# Mutating a minibinder against a Hepatospora eriocheir FAD/NAD(P)-binding protein

The target is an FAD/NAD(P)-binding domain-containing protein from Hepatospora eriocheir, possibly just one domain of it.

Target sequence: MIVLVGNSPATTICAIYLKTANKKVFVIRDDSELGYKTTVLPGYKGTQSEYNNECFRQAINIVGEENYLECKSTEIVVGEKNIIVNNRKIDFNLLVVDSHETYQINDKNIISVVNFMKDHEGLTDEVYNEAIILASMGCKIAYMIKEMKIE

Starting minibinder, 93 residues: SAAEERLARRLQRARDGAIRAALRVQRLERRAGRATRRDRGRIDGHRSLIRGNQRIPNDPVLTPRQRRALRRLFRAQAEAIEARLDRVEAAIR

Computed backbone of the complex, before any changes:
Amino acid sequence: MIVLVGNSPATTICAIYLKTANKKVFVIRDDSELGYKTTVLPGYKGTQSEYNNECFRQAINIVGEENYLECKSTEIVVGEKNIIVNNRKIDFNLLVVDSHETYQINDKNIISVVNFMKDHEGLTDEVYNEAIILASMGCKIAYMIKEMKIE
Amino acid sequence: SAAEERLARRLQRARDGAIRAALRVQRLERRAGRATRRDRGRIDGHRSLIRGNQRIPNDPVLTPRQRRALRRLFRAQAEAIEARLDRVEAAIR
Repeated sequence: MIVLVGNSPATTICAIYLKTANKKVFVIRDDSELGYKTTVLPGYKGTQSEYNNECFRQAINIVGEENYLECKSTEIVVGEKNIIVNNRKIDFNLLVVDSHETYQINDKNIISVVNFMKDHEGLTDEVYNEAIILASMGCKIAYMIKEMKIE
Repeated sequence: SAAEERLARRLQRARDGAIRAALRVQRLERRAGRATRRDRGRIDGHRSLIRGNQRIPNDPVLTPRQRRALRRLFRAQAEAIEARLDRVEAAIR
């Protein structure tokens, strides 16, 4: 099982591509600041919130409602091989988070979008909040996970 | 502007098209070895869409920063999808 925790286009695109690559995925939409700061597409008439909500609706339709929940980041407890949300325990082989700083996480078996952008792509803080960049990181992370051959 | 609004619609169609391609290739992979010649036309259409999306960053409305970002996105989409389409197409033969 691959668990994704986030509130950004990176979360939704990564989940979609992992699901279509026949991975078991579970999506937790939190209230992280990365999603709140996301800019929209060039020329998009809606708000960033409306865009992000459209992205999550699309991801839920593909992942399945049974593999999705929403909560506050303060309601999430991340363990080494599981995550606990509102008395529900979800086991994972790999965790993808928008930012590892939110959850005090062991870096082993965990992928952070923020760290991936810095370490693998050399991107600065000012690009973290662009919907286009976050979506591209979601795609790249999904490809990397596929190559790792995680169940 | 009208040019910017056209770009936004083009980008929304590109996202939806790439997701439809990913869903199509998943369905064809689940049919492993049973894909048919009729499927080849759909595979070619999806491949053409994924390659065509990589040209969107050439739009003159984009800033250099936006152009770089869209190149990253569409290259990442191609990396995620094209090899899978090629493998499914090869299985027809």

The site is mostly helical, spanning target residues I16 to N22, Y51 to I62 and I132 to K146, with nearby loops supplying P42, K45 and E130. The binder meets it with helices 1 and 3. Every structure and binding effect here is computed, not measured. Each trial is compared with the template, the best design so far, and mutations always refer to the binder.

## Trial 1: E4->D + I19->A + A76->L + E79->R

This combination ranks far lower than the starting template and has no reliable pose. In the template, binder I19 rests on target I16 and Q58, and A76 on target C139 and K140, while E4 and E79 only graze the surface. Alanine may leave a gap and leucine may crowd its neighbors, but neither effect is isolated.

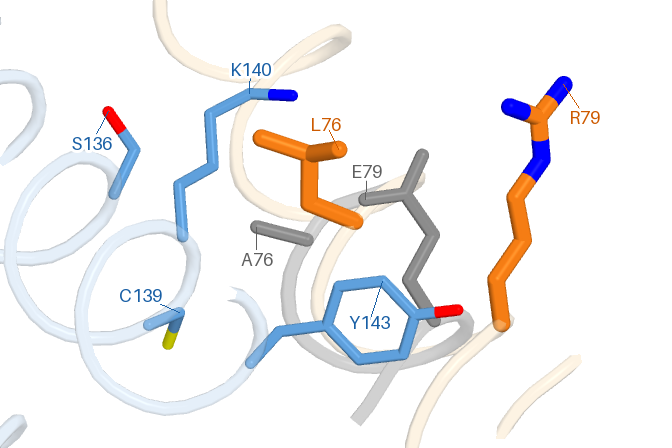
A76->L + E79->R overlaid on the template pose near target C139, K140 and Y143, with old side chains gray, new ones orange and target residues blue. Only one of the repeated predictions is pictured each time, with dashes for its possible hydrogen bonds; the description keeps to bonds found in a majority of the models.

## Trial 2: L23->M + E29->Q + R65->N + L73->W

These mutations are predicted to be very harmful, and the model cannot place the binder with confidence. Binder L23 ordinarily lies on target T20, R65 pairs with target E130, and L73 fits against target I132, A135 and S136. Losing the charge at 65 or forcing a large ring into 73 could each contribute.

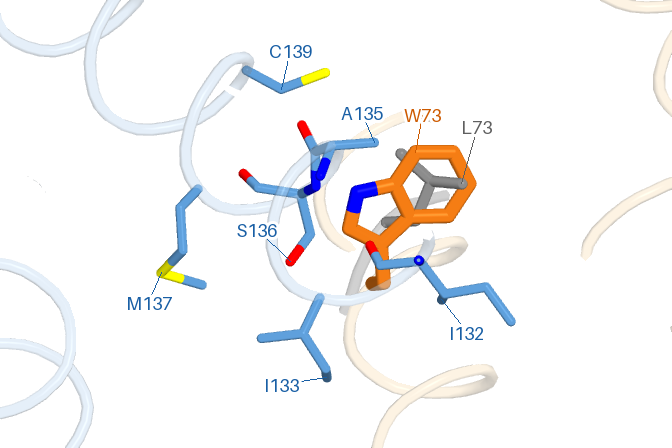
L73->W overlaid on the template pose beside target I132, A135 and S136.

## Trial 3: I19->L

I19->L alone ranks far lower. No dependable pose remains to show what replaces the packing on target I16 and Q58. Leucine is as large and hydrophobic as isoleucine, and the contacts do not explain so large a drop.

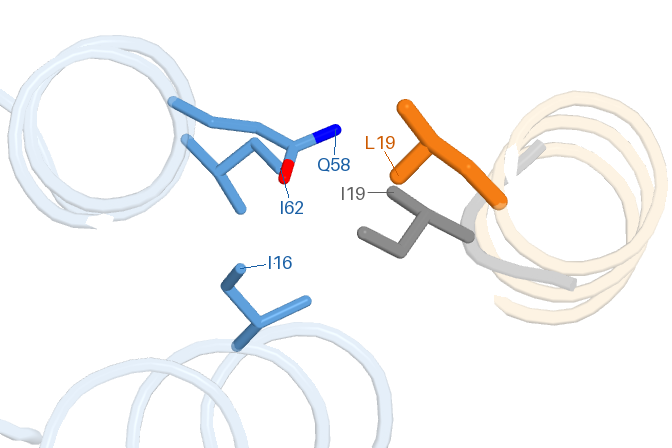
I19->L overlaid on the template pose near target I16, Q58 and I62.

## Trial 4: I19->L + R72->M + A80->Y

Together these are predicted to stabilize the complex, and the variant becomes the template. Binder A80 only brushes target Y17 and Y143, whereas Y80 packs against both, reaches target K146 and hydrogen-bonds to the Y17 backbone. M72 trades the arginine's salt bridge with target E121 for packing on E121 and M137. L19 shifts from target I16 toward I62, keeping Q58.

Since I19->L fares badly alone, the gain probably comes from 72, 80 or the combination. An aromatic ring filling space that alanine leaves empty is a plausible reason.

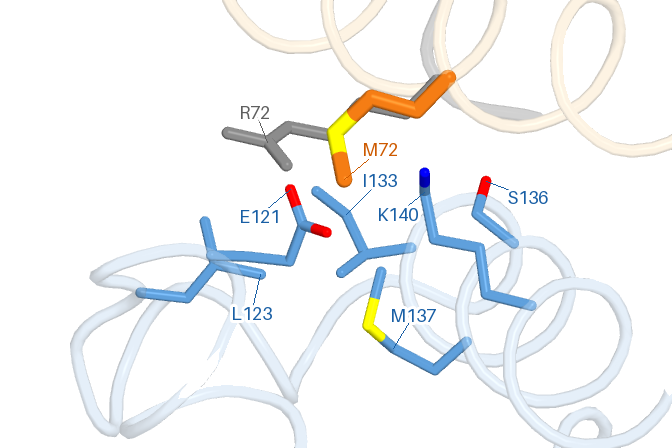
R72->M among target E121, I133, S136 and M137.

## Trial 5: E4->D + E5->Q + L19->N + A69->L

This set ranks higher and is carried forward. Binder L69 touches target I132 and I133 as alanine does, but may bury more of their hydrophobic surface. N19 returns to target I16, and binder D16 regains a hydrogen bond to target Q58 lost in trial 4. Q5 stays on target K45 without the salt bridge, and D4 remains peripheral. The credit cannot be divided among them.

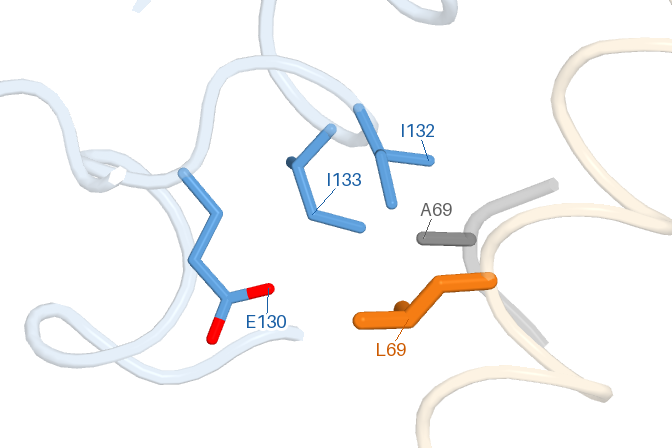
A69->L beside target E130, I132 and I133.

## Trial 6: Y80->P

Proline here is predicted to destabilize the complex severely, leaving no trustworthy pose. It removes the ring that lies against target Y17, Y143 and K146, along with its hydrogen bond. Proline also lacks a backbone NH and may distort helix 3, so the drop need not reflect lost contacts alone.

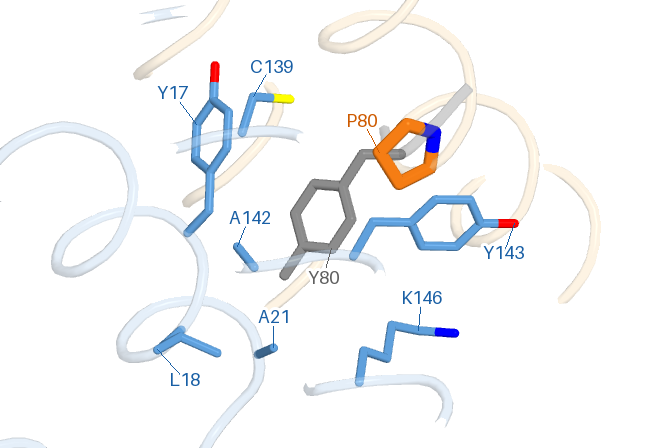
Y80->P overlaid on the template pose near target Y17, Y143 and K146.

## Trial 7: A8->M + A22->I + M72->Y + A76->Q

The variant ranks far lower, with an uncertain pose. In the template, binder A8 sits against target G43, A22 against Y17 and T20, and A76 against C139 and K140, while M72 now lies on target I133 and S136. Every replacement is bulkier, and alanines in direct contact often have little room to spare, so crowding is a reasonable guess.

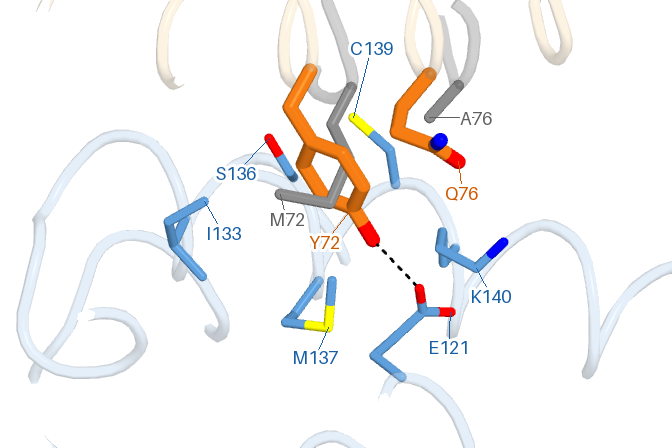
M72->Y + A76->Q near target I133, S136, C139 and K140.

## Trial 8: L69->K + E79->K + R84->V

The predicted effect is strongly harmful, and no convincing pose emerges. Binder K69 would bring a charge to the hydrophobic target pair I132 and I133. Valine cannot reproduce the hydrogen bond from binder R84 to the target T20 backbone, and probably falls short of target A21 and K146. Either could matter more than the marginal contact at 79.

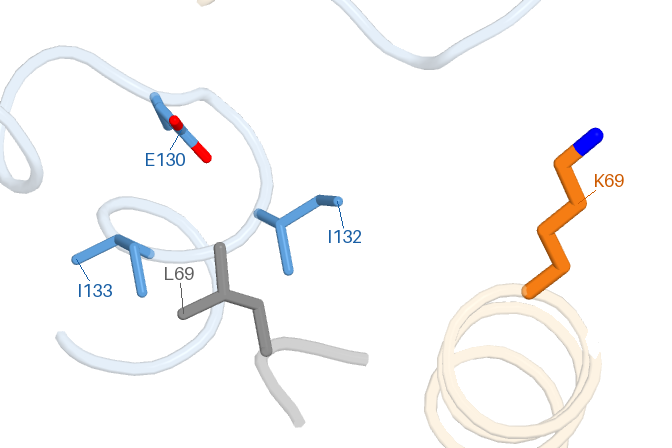
L69->K overlaid on the template pose beside target E130, I132 and I133.

## Trial 9: N19->E + Q77->E + Y80->A + A90->K

This design ranks far lower, and its pose shifts. Binder E19 leaves target I16 for a salt bridge with R57 and a hydrogen bond to N61. E77 loses the glutamine's hydrogen bond to target Y17, A80 touches only target T20, and K90 finds no steady partner. The new polar contacts apparently cannot make up for the weaker hold around target Y17.

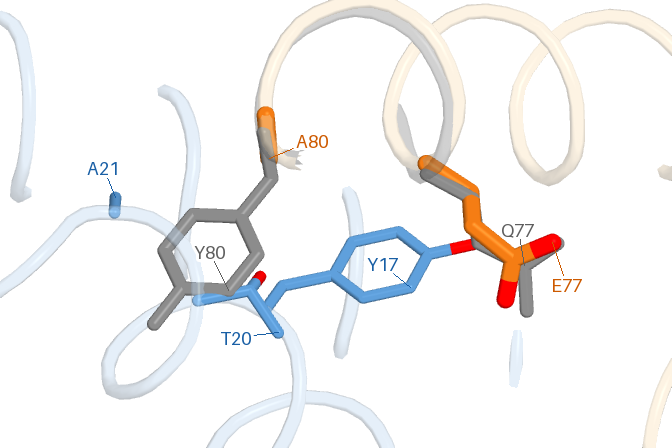
Y80->A + Q77->E near target Y17, T20 and A21, with the old binder overlaid on the new pose.

## Trial 10: I81->W

I81->W is predicted to be harmful. Binder I81 scarcely reaches target Y17, while tryptophan both packs against it and hydrogen-bonds to it. However, binder A22 and Q77 stop packing on Y17, and L23 leaves target T20. The large ring seems to gain its contacts at its neighbors' expense.

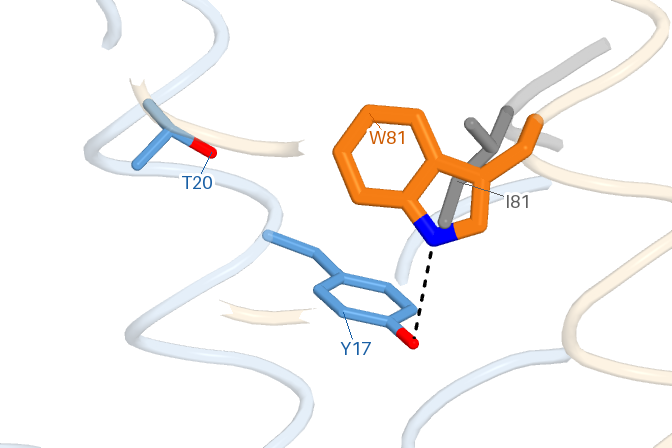
I81->W next to target Y17 and T20.

## Trial 11: M72->A

Shortening this side chain ranks far lower. Binder M72 covers target I133 and S136, whereas alanine only skims S136. With no other mutation present, this suggests that position 72 needs the reach to cover that surface, which a flexible, nonpolar methionine provides.

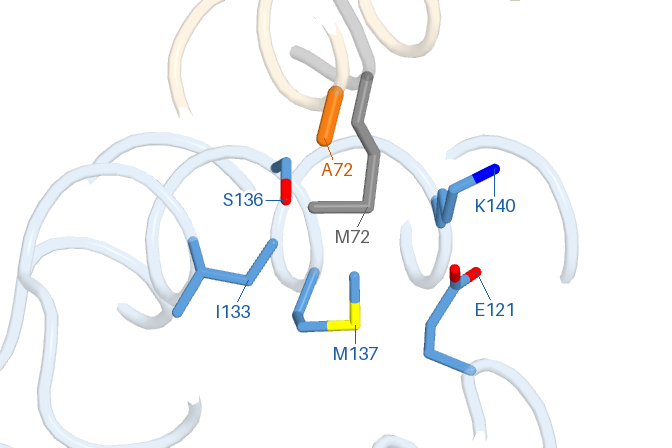
M72->A near target I133, S136 and M137.

## Trial 12: R84->S

Serine at 84 is predicted to destabilize the complex greatly. Binder R84 hydrogen-bonds to the target T20 backbone and packs on A21 and K146, but S84 holds no steady contact. The pose shifts, and binder Q26 and R30 lose their hydrogen bonds to target N22. The long arginine may therefore help position helix 1 as well as its own helix.

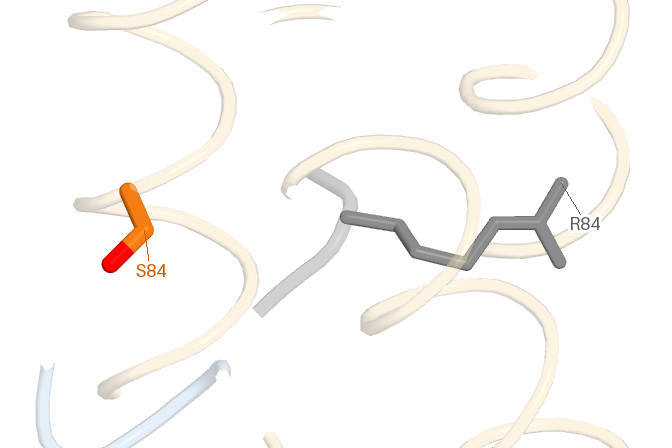
R84->S with the old binder overlaid on the new pose, and no target residue close enough to be drawn.

## Trial 13: Q26->M + L73->R + Y80->N

These mutations rank far lower and put the binder in a different pose. Binder M26 leaves target K19, T20 and N22 for I84, N87 and R88. R73 leaves the target I132 patch for S73, T102 and Y103, and N80 only grazes target N86. Removing a hydrogen-bonding amide, a hydrophobic contact and an aromatic ring together probably leaves too little to hold the original site.

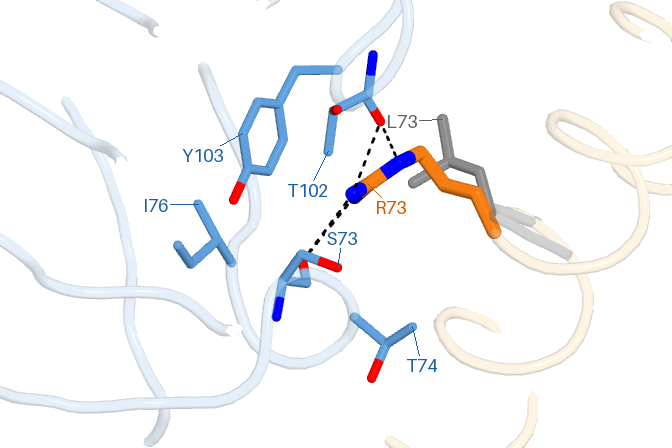
L73->R near target S73, T102 and Y103, with the old binder overlaid on the new pose.

## Trial 14: R87->D

The charge reversal is predicted to be helpful and enters the template. Binder R87 sits near the like charge of target K146, whereas D87 forms a salt bridge with it. Turning repulsion into attraction is the likely benefit. Further along the interface, binder R65 and R68 gain salt bridges to target E126, and Y80 extends its packing to target A142.

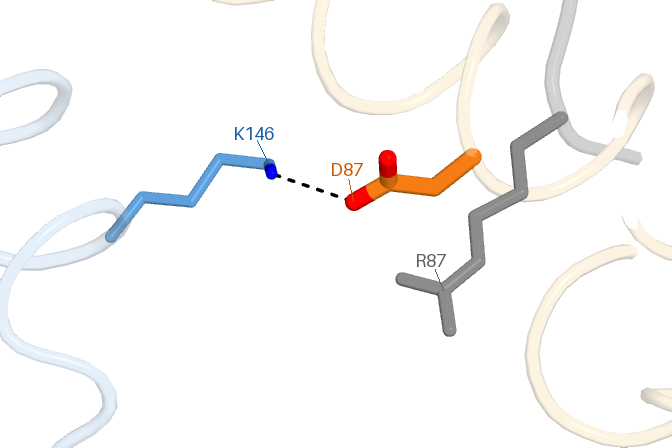
R87->D beside target K146.

## Trial 15: Q5->R + D16->R + R65->L + L69->A

The set ranks far lower than the new template. Binder R5 loses the contact with target K45, R16 the hydrogen bond to target Q58, and L65 the salt bridges to target E126 and E130. A69 still touches target I132 and I133, but binder R15 lets go of target Y51 and Q58. Losing polar contacts on both helices is a plausible cause.

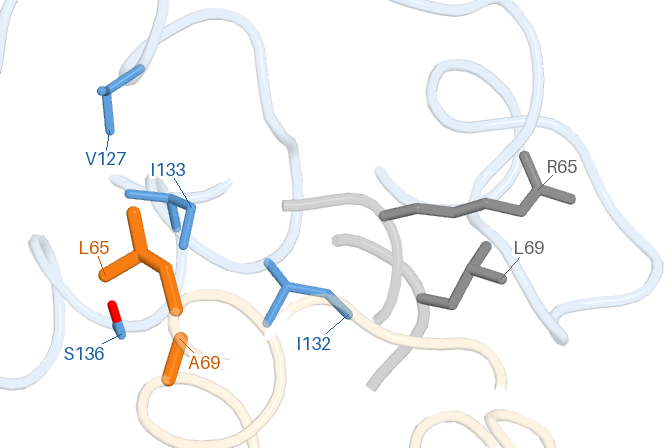
L69->A + R65->L near target V127, I132 and I133, with the old binder overlaid on the new pose.

## Trial 16: L23->Y + R65->P + Q66->N

A large destabilization is predicted, with a shifted pose. Binder Y23 keeps none of the leucine's packing on target T20 and I62. P65 cannot pair with target E126 or E130, and N66 slips off target P42. Binder R15 and D16 also release target Q58. Every variant replacing R65 fares badly, although none changes it alone.

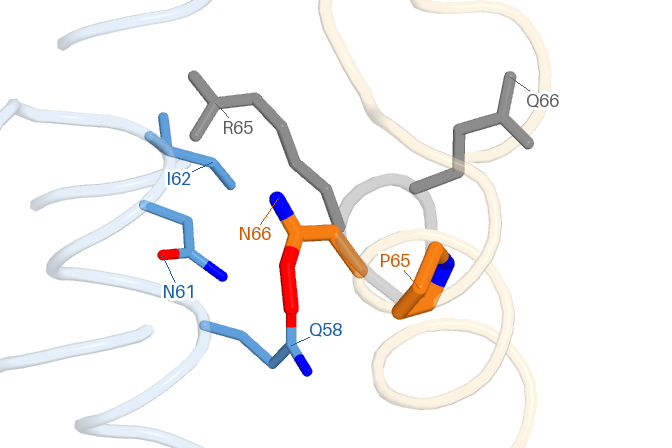
R65->P + Q66->N near target Q58, N61 and I62, with the old binder overlaid on the new pose.

## Trial 17: L69->A + Y80->H + D87->R

This variant ranks lower. Binder H80 keeps target Y17 and Y143 but loses the backbone hydrogen bond and the packing on A142 and K146. R87 forfeits the salt bridge to target K146, while A69 retains its partners, target I132 and I133. Undoing the charge reversal favored in trial 14 may explain part of the drop, so the smaller side chains cannot be judged separately.

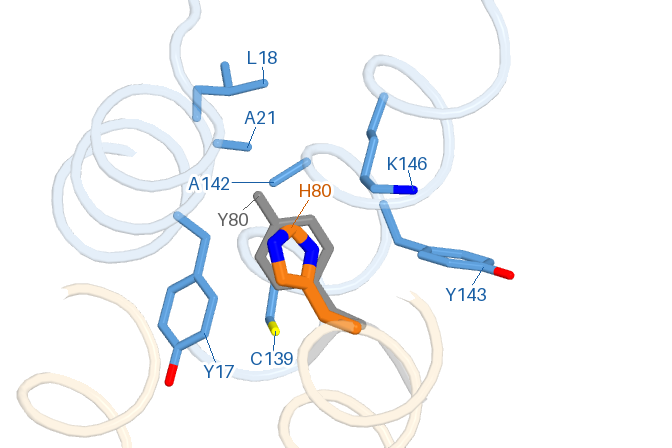
Y80->H among target Y17, A142, Y143 and K146.

## Trial 18: R84->S

On the template carrying D87, R84->S is again predicted to be very harmful, now with no reliable pose. Binder R84 here hydrogen-bonds to target T20 and packs on T20, A21 and K146. The salt bridge available at 87 apparently cannot substitute for that reach.

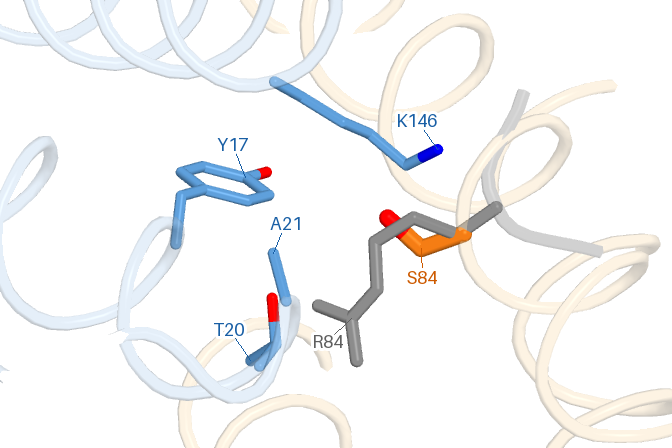
R84->S near target Y17, T20, A21 and K146.

## What the target wants from a binder

The best design is the template from trial 14, which ranks far higher than the start and has a confidently predicted interface. It carries E4->D + E5->Q + I19->N + A69->L + R72->M + A80->Y + R87->D.

Final sequence: SAADQRLARRLQRARDGANRAALRVQRLERRAGRATRRDRGRIDGHRSLIRGNQRIPNDPVLTPRQRRLLRMLFRAQAEYIEARLDDVEAAIR

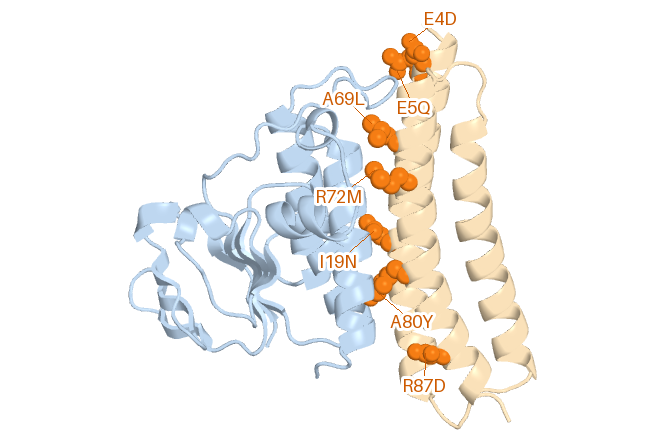
The final complex, with the target pale blue, the binder pale orange and side chains that differ from the start as orange spheres.

The predictions point most clearly to binder helix 3, where single mutations favor methionine at 72 over target I133 and S136, tyrosine at 80 between target Y17 and Y143, arginine at 84 reaching target T20, and aspartate at 87 facing target K146. Combined mutations give weaker support for leucines at 69 and 73 around target I132, and for arginine at 65 beside target E126 and E130.

On helix 1, the favored design keeps binder R15 and D16 bonded to target Q58, Q26 bonded to target K19 and N22, and L23 against target T20. Position 19 seems to depend on context, with asparagine in the best design.

The predictions disfavor shortening binder 72 or 84, proline at 80, tryptophan at 81 and a positive charge at 87. Less certainly, they argue against enlarging the alanines at 8, 22 and 76, or placing charges at 69 and 73 against the target's hydrophobic patch.